# Editing a nanobody against diadenylate cyclase

The target is bacterial diadenylate cyclase: MIQEPLMLFSRNCQLTQALLSRVTQLRDTLDEIARSLKEKHLSCCVFPQLQGVEEVASAIHQLGASRIGALIAVEREISLEDYAKSGTLLNAELSASLLLSLFYPGNPLHDGAVIIRRDRILAAACILPLSADHVTFRMKGLGTRHRAAVGLSQVSDAIVFIVSEQTGSISLALGGQLFYEPLLEQRIEFTKLTANNNGSNS

The starting nanobody, numbered sequentially along its chain: QVQLQESGGGLVQAGGSLRLSCAGSGRTDLINLMAWFRQAPGKEREFVSSIAWVGDTTVYRDSVKGRFTIARDNAANAVYLQMNSLKPEDTAVYYCAARLRGVPNFYWGQGTQVTVSS

Predicted starting complex, target first:
């Protein structure tokens, strides 16, 4: 039964090519929709009060789609000034397009971290502290970007985004821990980052 | 879950010193970082100082650098803030805060009043 429709497709090369083109186009459209939903989920639901999160979310998903590695630290209450001084100070308006440009592999500033303060890109090519637990990272096949992201999140309250150049996967380091794709699978109450609570939450 | 208890606040004349203490109880095994914040009447809460629970990394607000020193005692699950050369502008309720591993928000103590008179 199924065999006969498939043999008809095989005998008509123009129809088969047209259907393959449409199926490929639909798959690409669904991938774009999924990417857009992941961006919106990160900015609206995971970190709705994190300033600049929309631009970061757009950037990391585009960098991931292109398999361009990235390391983006978002400053919160604890100053990252000393790490920013290790890089090139920019103090530029935060935008996804600038983040994409900074991490582009031909750019001298692509190696290292970008530090974001509020709505600004404070600095690029910054050196972050590495986690001392290099044995665990080596055993998991994780690179220097992941180790640096965890390292900074161990000594600060920064939220650090990682994009793998090898897989395009997006990771998050926070509180000394690394989260893979947890932004979609975990209904984590990151919305409790809001500033309207004066010390009464658990 | 962690509970934090501040102590050491009080009234002091300008130029004086105070030492604040904060003791943690509960899930203190998860503490990643501890910090001091302060809030003056009618103002937003502001960061004062932090210390990582492993290593020697400390951070200070610029206005307190050189005057305040943060220290920790991991065995006592405690953090301290030595405040020297106090100014009337340092008058505030001081809050101890802890960040647990993997948790984005701080856990807060009840606060201790520090008043610096002219």
């Amino acid at each position: 039964m199924i065999q006969e429709p498939l043999m008809l497709f095989s005998r008509n090369c123009q129809l088969t090519q047209a259907l393959l083109s449409r199926v490929t186009q639909l798959r690409d459209t669904l991938d774009e929709i999924a990417r857009s939903l992941k961006e919106k989920h990160l900015s609206c639901c995971v970190f709705p009060q994190l300033q600049g999160v929309e631009e970061v979310a757009s950037a990391i998903h585009q960098l991931g789609a292109s398999r361009i590695g990235a390391l983006i630290a978002v400053e919160r209450e604890i100053s990252l000034e000393d790490y920013a001084k290790s890089g090139t100070l920019l103090n530029a308006e935060l935008s996804a397009s600038l983040l994409l440009s900074l991490f582009y592999p031909g750019n001298p500033l692509h190696d290292g971290a970008v530090i974001i303060r509020r709505d600004r890109i404070l600095a690029a090519a910054c050196i972050l502290p590495l986690s001392a637990d290099h044995v665990t990272f080596r055993m998991k096949g994780l690179g220097t970007r992941h180790r640096a992201a965890v390292g900074l999140s161990q000594v600060s309250d920064a939220i650090v985004f990682i994009v793998s150049e090898q897989t395009g996967s997006i990771s998050l380091a926070l509180g000394g821990q690394l989260f893979y794709e947890p932004l979609l699978e975990q209904r984590i109450e990151f919305t409790k980052l809001t500033a309207n609570n004066n010390g009464s939450n658990s | 879950q962690v509970q934090l208890q501040e102590s050491g606040g009080g009234l002091v004349q300008a130029g004086g010193s105070l030492r604040l203490s904060c003791a943690g109880s509960g899930r203190t095994d998860l503490i990643n970082l501890m910090a001091w914040f302060r809030q003056a009447p009618g103002k937003e809460r502001e960061f004062v100082s932090s210390i990582a629970w492993v290593g020697d990394t400390t951070v200070y607000r610029d206005s307190v650098k050189g005057r305040f020193t943060i220290a920790r005692d991991n065995a006592a699950n405690a953090v301290y803030l030595q405040m020297n050369s106090l100014k009337p502008e340092d008058t505030a309720v001081y809050y101890c805060a802890a960040r647990l591993r993997g948790v984005p928000n701080f856990y807060w103590g009840q606060g201790t009043q520090v008043t610096v008179s002219s």

Every structure and outcome here is a computed prediction, with no experimental confirmation.

Round 1. L33M changes a CDR1 leucine resting on the target's Ile78, Val155 and Ser156, while R99H replaces a CDR3 arginine hydrogen-bonded to the backbone of target Ser153 and Ser156. Bottom line: poorer predicted binding. The nanobody shifts, Met33 loses Val155, and His99 only lies against target Asp157. Histidine may be too short to make arginine's bonds, though either edit could be responsible.

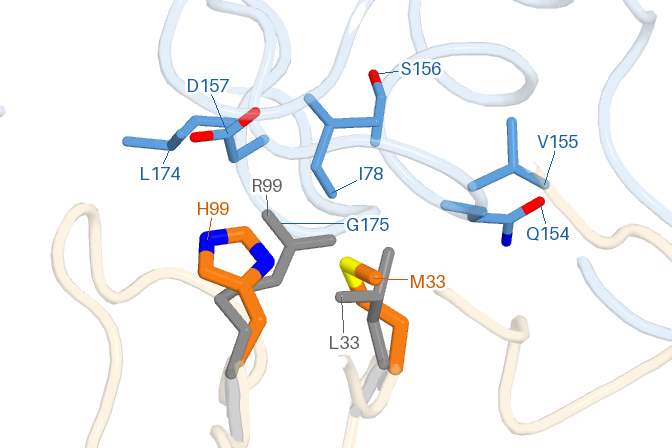
R99H and L33M near target Ile78, Val155 and Ser156, with old side chains gray, new ones orange and target residues blue. In every panel, a dashed line is a polar contact in that particular model; a bond that most other predictions lack is treated as absent in the text.

Round 2. L33R puts a charge on that same leucine site, and Y107S replaces a CDR3 tyrosine with no consistent target contact. The pair probably impairs binding severely. No reliable complex emerges. Arginine beside the target's greasy Ile78 and Val155 is a plausible culprit, but is not tested alone.

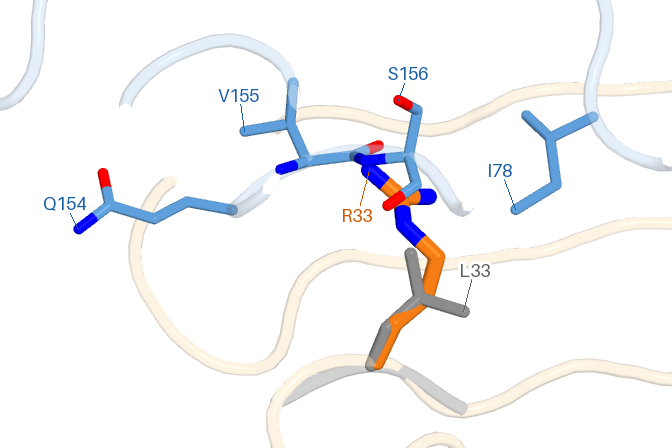
L33R overlaid on the baseline pose, beside target Ile78 and Val155.

Round 3. In CDR3, G102L replaces a glycine bonded backbone to backbone with target Gly175, and V103A trims a valine that grazes target Leu174. Against the target, this variant is predicted to perform far worse than the baseline. Its placement is uncertain, perhaps because leucine obstructs the close approach of the two backbones.

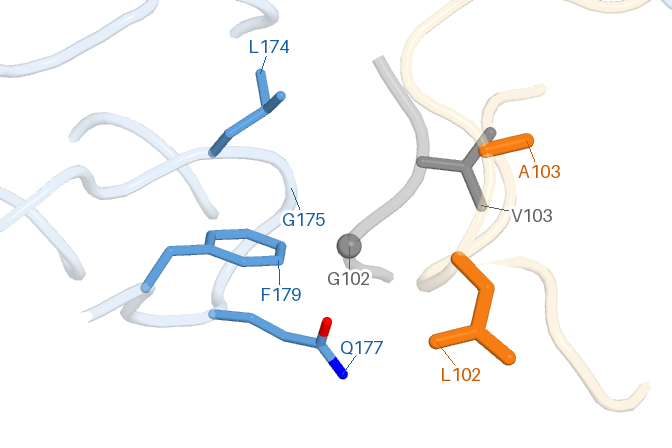
G102L and V103A near target Leu174, Gly175 and Phe179.

Round 4. Y107T swaps the CDR3 tyrosine, which has no lasting hold on the target, for threonine. Predicted binding after Y107T is stronger, and this becomes the baseline. Thr107 makes no regular contact either, so the contacts leave the gain unexplained.

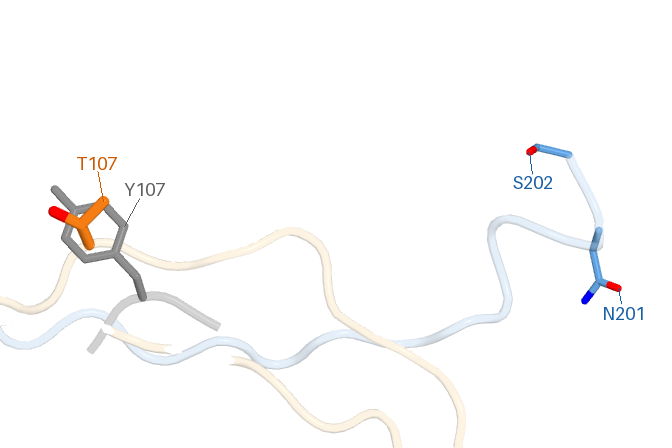
Y107T with target Asn201 and Ser202.

Round 5. G102A adds just a methyl group to the glycine paired with target Gly175. Bottom line: poorer binding in the prediction. Ala102 meets target Phe179 instead, the backbone bond disappears, and the binder's Ser50 loses target Ile78. This spot seems to need glycine's compactness or flexibility.

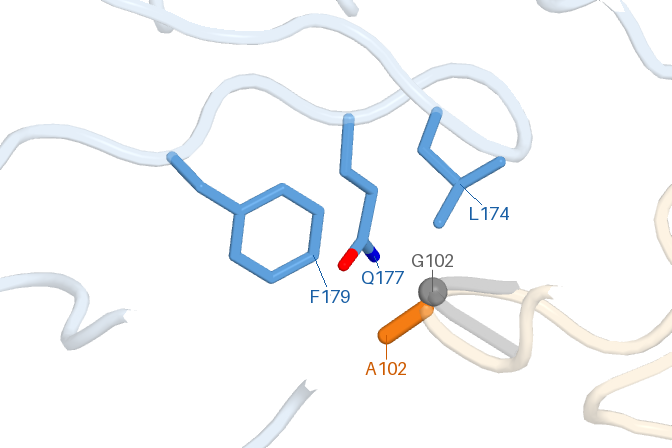
G102A near target Leu174 and Phe179, with the old binder overlaid on the new pose.

Round 6. N32S shortens a CDR1 asparagine now bonded to the backbone of target Gly175, and F106D replaces a CDR3 phenylalanine lying on target Ile78 and Asp157. Together they probably impair binding badly. The model cannot settle on a pose. Aspartate would remove a hydrophobic contact and face another negative charge, although the shortened asparagine may matter too.

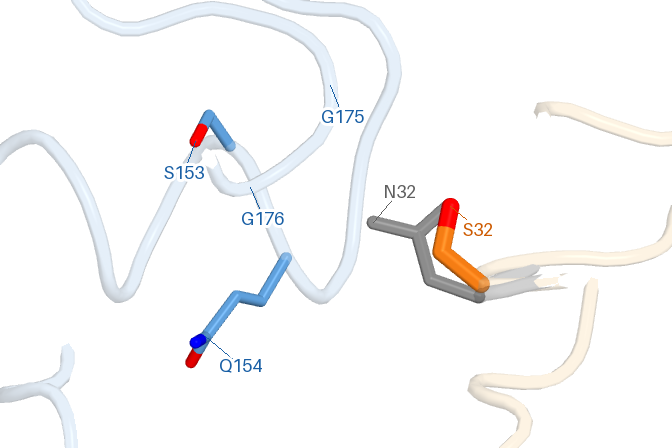
N32S overlaid on the baseline pose, near target Gln154 and Gly175.

Round 7. S50Y enlarges a small CDR2 residue that touches target Ile78. Against the target, the S50Y variant is expected to fare much worse than the baseline. No convincing complex forms, which suggests there is no room for an aromatic ring here.

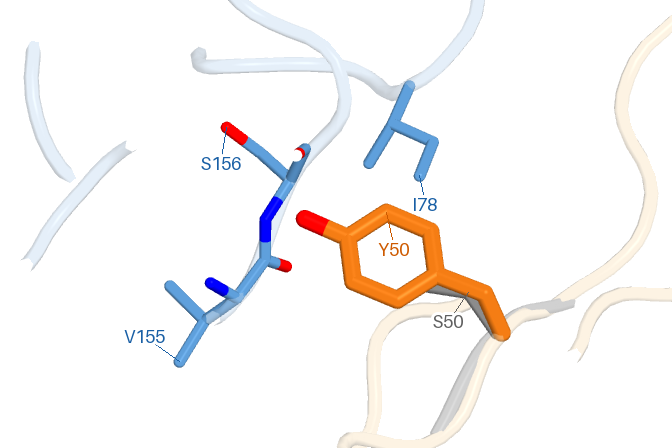
S50Y overlaid on the baseline pose, beside target Ile78 and Val155.

Round 8. T57V removes the hydroxyl from a CDR2 threonine resting on target Val155, and N105K replaces a CDR3 asparagine hydrogen-bonded to target Arg76. Modelled binding after these edits is much weaker. Val57 keeps its contact, but Lys105 loses Arg76 and only brushes target Asn197. Repulsion between lysine and arginine is a reasonable guess, though the edits are not separated.

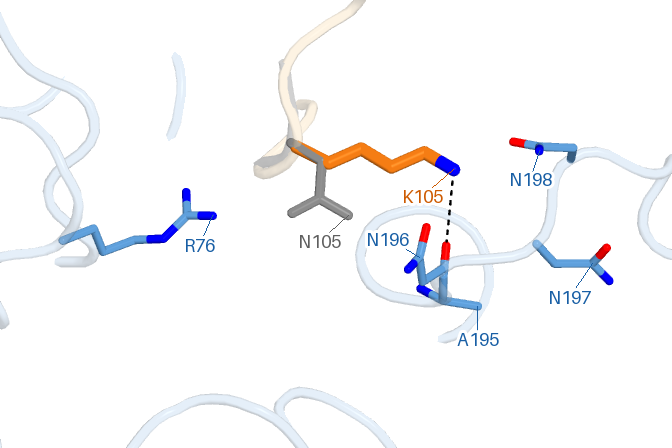
N105K near target Arg76 and Asn197, with the old binder overlaid on the new pose.

Round 9. T57W puts a large ring where threonine meets target Val155, and F106R replaces the phenylalanine on target Ile78 and Asp157. Bottom line: far poorer predicted binding. There is no dependable pose to inspect. Tryptophan may crowd the site, and arginine, though complementary to Asp157, may be a poor cover for Ile78.

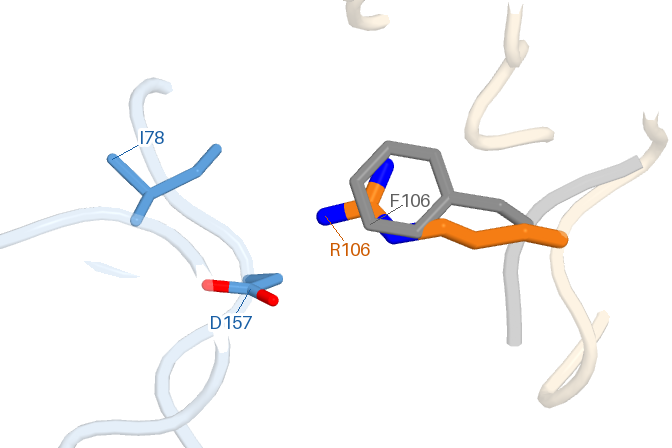
F106R overlaid on the baseline pose, beside target Ile78 and Asp157.

Round 10. T57A and N105S shrink the residues that contact target Val155 and Arg76, respectively. This combination probably impairs binding sharply. The nanobody finds no clear placement, possibly because two shorter side chains give up too much contact at once.

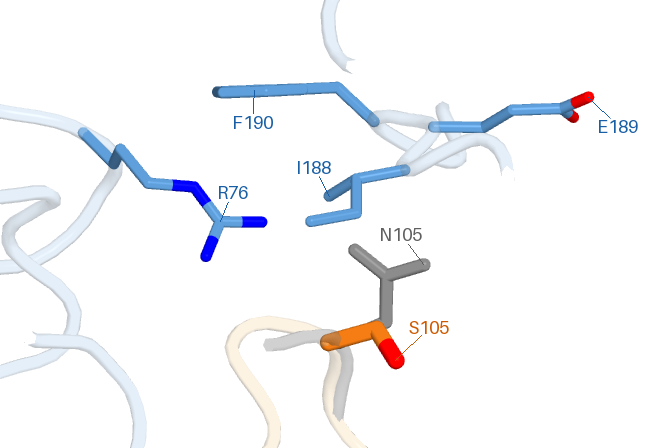
N105S overlaid on the baseline pose, near target Arg76 and Phe190.

Round 11. N32K and R99Y replace two residues that bond to the target's backbone, the first at Gly175 and the second at Ser153 and Ser156. Against the target, the variant is predicted to do far worse than the baseline. The pose is unresolved. Backbone carbonyls need precisely placed hydrogen-bond donors, which these replacements may not supply.

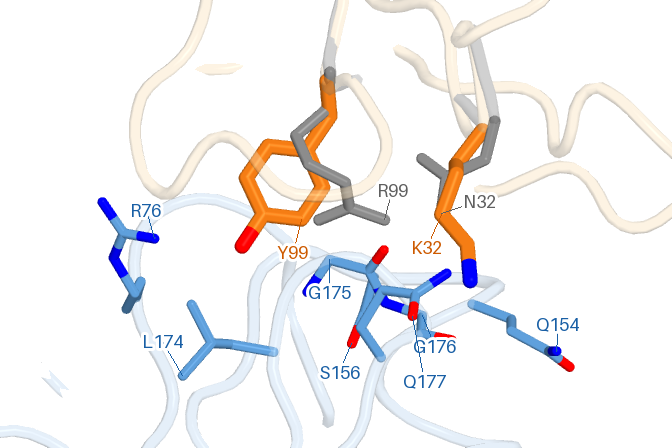
R99Y and N32K overlaid on the baseline pose, near target Ser156 and Gly175.

Round 12. In CDR3, R101Y replaces an arginine lying against target Gln177, and P104A replaces a proline that touches target Leu174 and bonds through its backbone to Arg76. Computed binding after these edits is stronger, and both enter the baseline. Tyr101 rests on target Gly176, while Ala104 keeps both of proline's contacts. A more flexible loop might help, but neither edit can take sole credit.

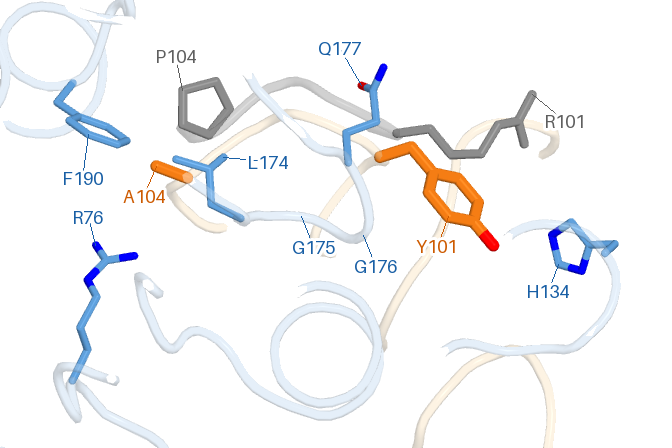
P104A and R101Y near target Arg76, Leu174, Gly176 and Gln177.

Round 13. L33A cuts back the CDR1 leucine, currently against target Val155 and Ser156. Bottom line: predicted binding is essentially unaffected, and the baseline keeps leucine. Ala33 only skims target Gln154 and Val155. The nanobody moves, and its Ser50 and Val59 leave target Ile78, but new contacts with target Gln154, Leu193 and Thr194 may compensate.

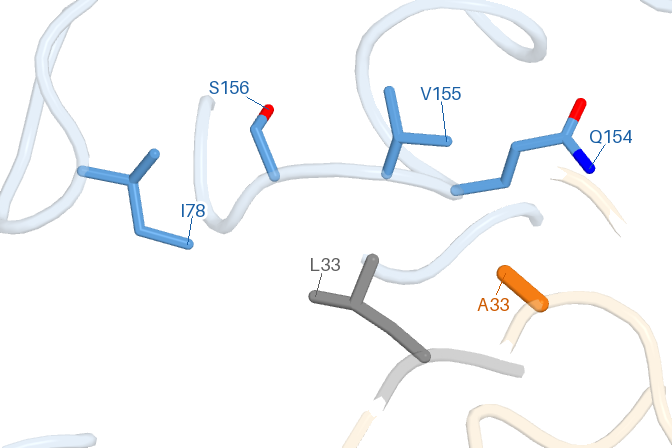
L33A beside target Gln154, Val155 and Ser156.

Round 14. A52M lengthens a CDR2 alanine on target Val155, and G102Q replaces the glycine paired with target Gly175. The two probably impair binding greatly. In a shifted pose, Met52 meets target Gly176, and Gln102 reaches target Phe179, Gln186 and Glu189. These new contacts apparently cannot make up for the lost fit, consistent with the earlier replacements of Gly102.

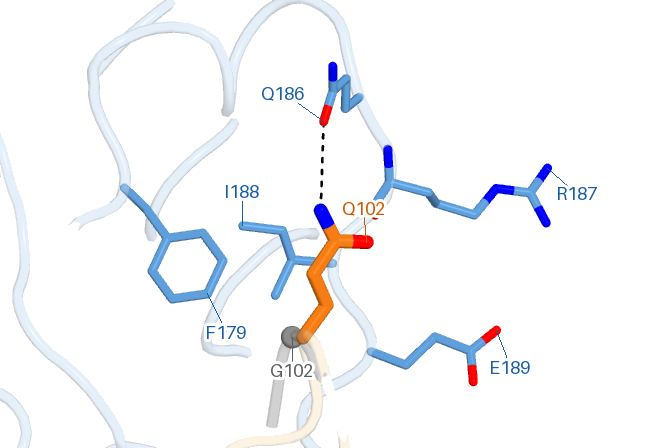
G102Q near target Phe179, Gln186 and Glu189, with the old binder overlaid on the new pose.

Round 15. V59I extends a CDR2 valine on target Ile78, and Y101R restores arginine where tyrosine touches target Gly176. Against the target, this variant is predicted to outperform the baseline, and so replaces it. Ile59 stays on Ile78, while Arg101 has no persistent contact. The binder's Phe47 gains target Ser79, and its Asp62 forms a salt bridge with target Lys85, despite nearing the like-charged Asp82. Isoleucine may fill the space better, though both edits could contribute.

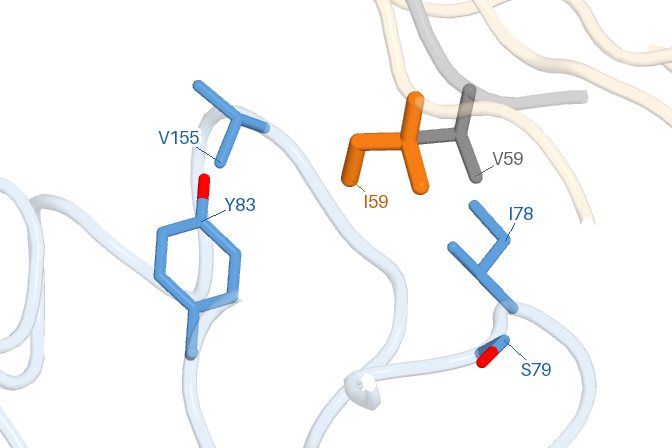
V59I near target Ile78, Ser79 and Tyr83.

Round 16. L33S puts a small polar residue in place of the leucine on target Ile78, Val155 and Ser156. Predicted binding after L33S is much weaker. Ser33 makes only glancing contact, the pose moves, and the binder's Asn105 loses its bond to target Arg76. Since alanine was tolerated in an earlier baseline, polarity looks a likelier problem than size.

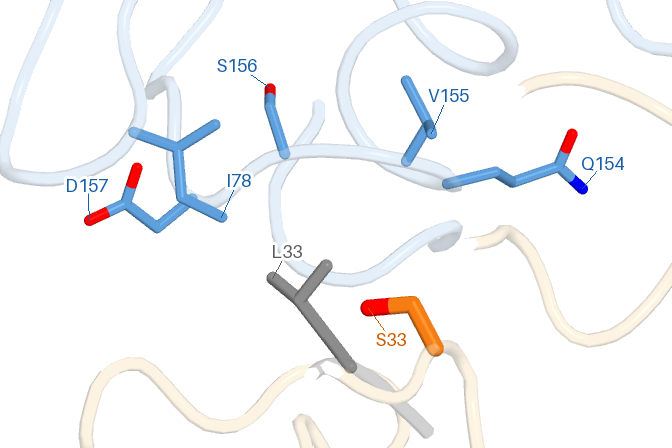
L33S near target Ile78, Gln154 and Val155.

Round 17. A104P restores proline where alanine touches target Leu174, and N105F replaces the asparagine bonded to target Arg76 and the Thr194 backbone. Bottom line: predicted binding is about the same, so neither edit is kept. Pro104 bonds to Arg76 through its backbone, and Phe105 lies on target Leu193 and Thr194. These contacts may offset asparagine's lost hydrogen bonds.

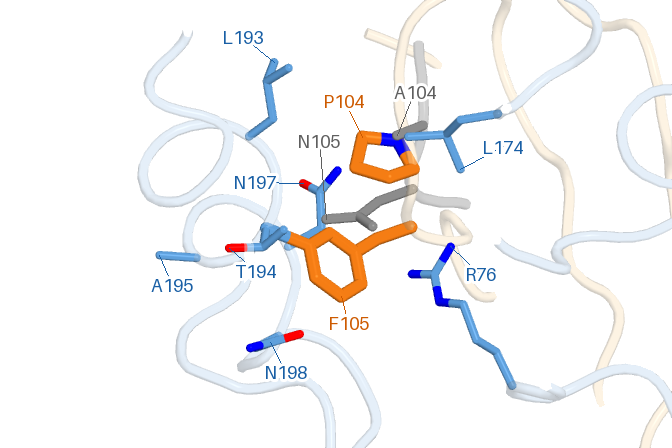
N105F and A104P near target Arg76, Leu174, Leu193 and Thr194.

The best design comes from round 15, carries V59I, P104A and Y107T, and is predicted to bind far better than the start: QVQLQESGGGLVQAGGSLRLSCAGSGRTDLINLMAWFRQAPGKEREFVSSIAWVGDTTIYRDSVKGRFTIARDNAANAVYLQMNSLKPEDTAVYYCAARLRGVANFTWGQGTQVTVSS

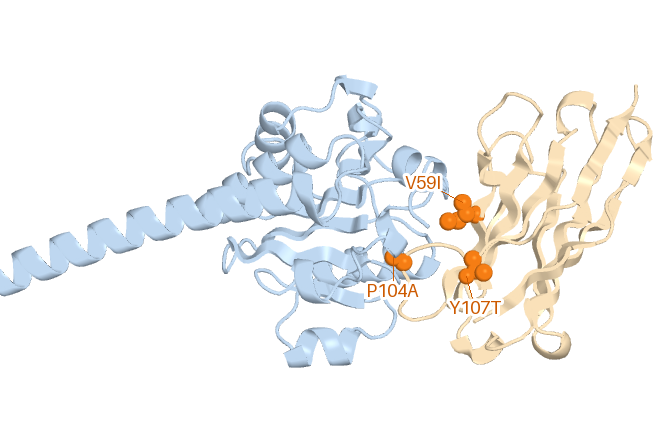
The final complex, with the target pale blue, the binder pale orange and changed side chains as orange spheres.

The predictions favor nonpolar cover for the target's Ile78 and Val155, supplied by the binder's Leu33, Phe47, Ala52, Ile59 and Phe106, with Thr57 alongside. They favor a long hydrogen-bond donor, Arg99, for the backbone of target Ser153 and Ser156. In CDR3, glycine suits position 102, and alanine or proline at 104 covers target Leu174. Asn105 bonds to target Arg76 and Thr194, though phenylalanine is tolerated together with Pro104. Threonine beats tyrosine at 107 for unclear reasons. Around this core, the binder's Glu44, Arg45, Asp62 and Lys65 form modelled salt bridges with target Arg118, Glu77, Lys85 and Asp82, respectively, none of them tested by an edit.

The clearest predicted liabilities are a polar residue at 33, a bulky ring at 50 and a side chain at 102. Evidence from paired edits also argues, less firmly, against charge at 106, lysine at 105 and replacing Asn32, Thr57 or Arg99.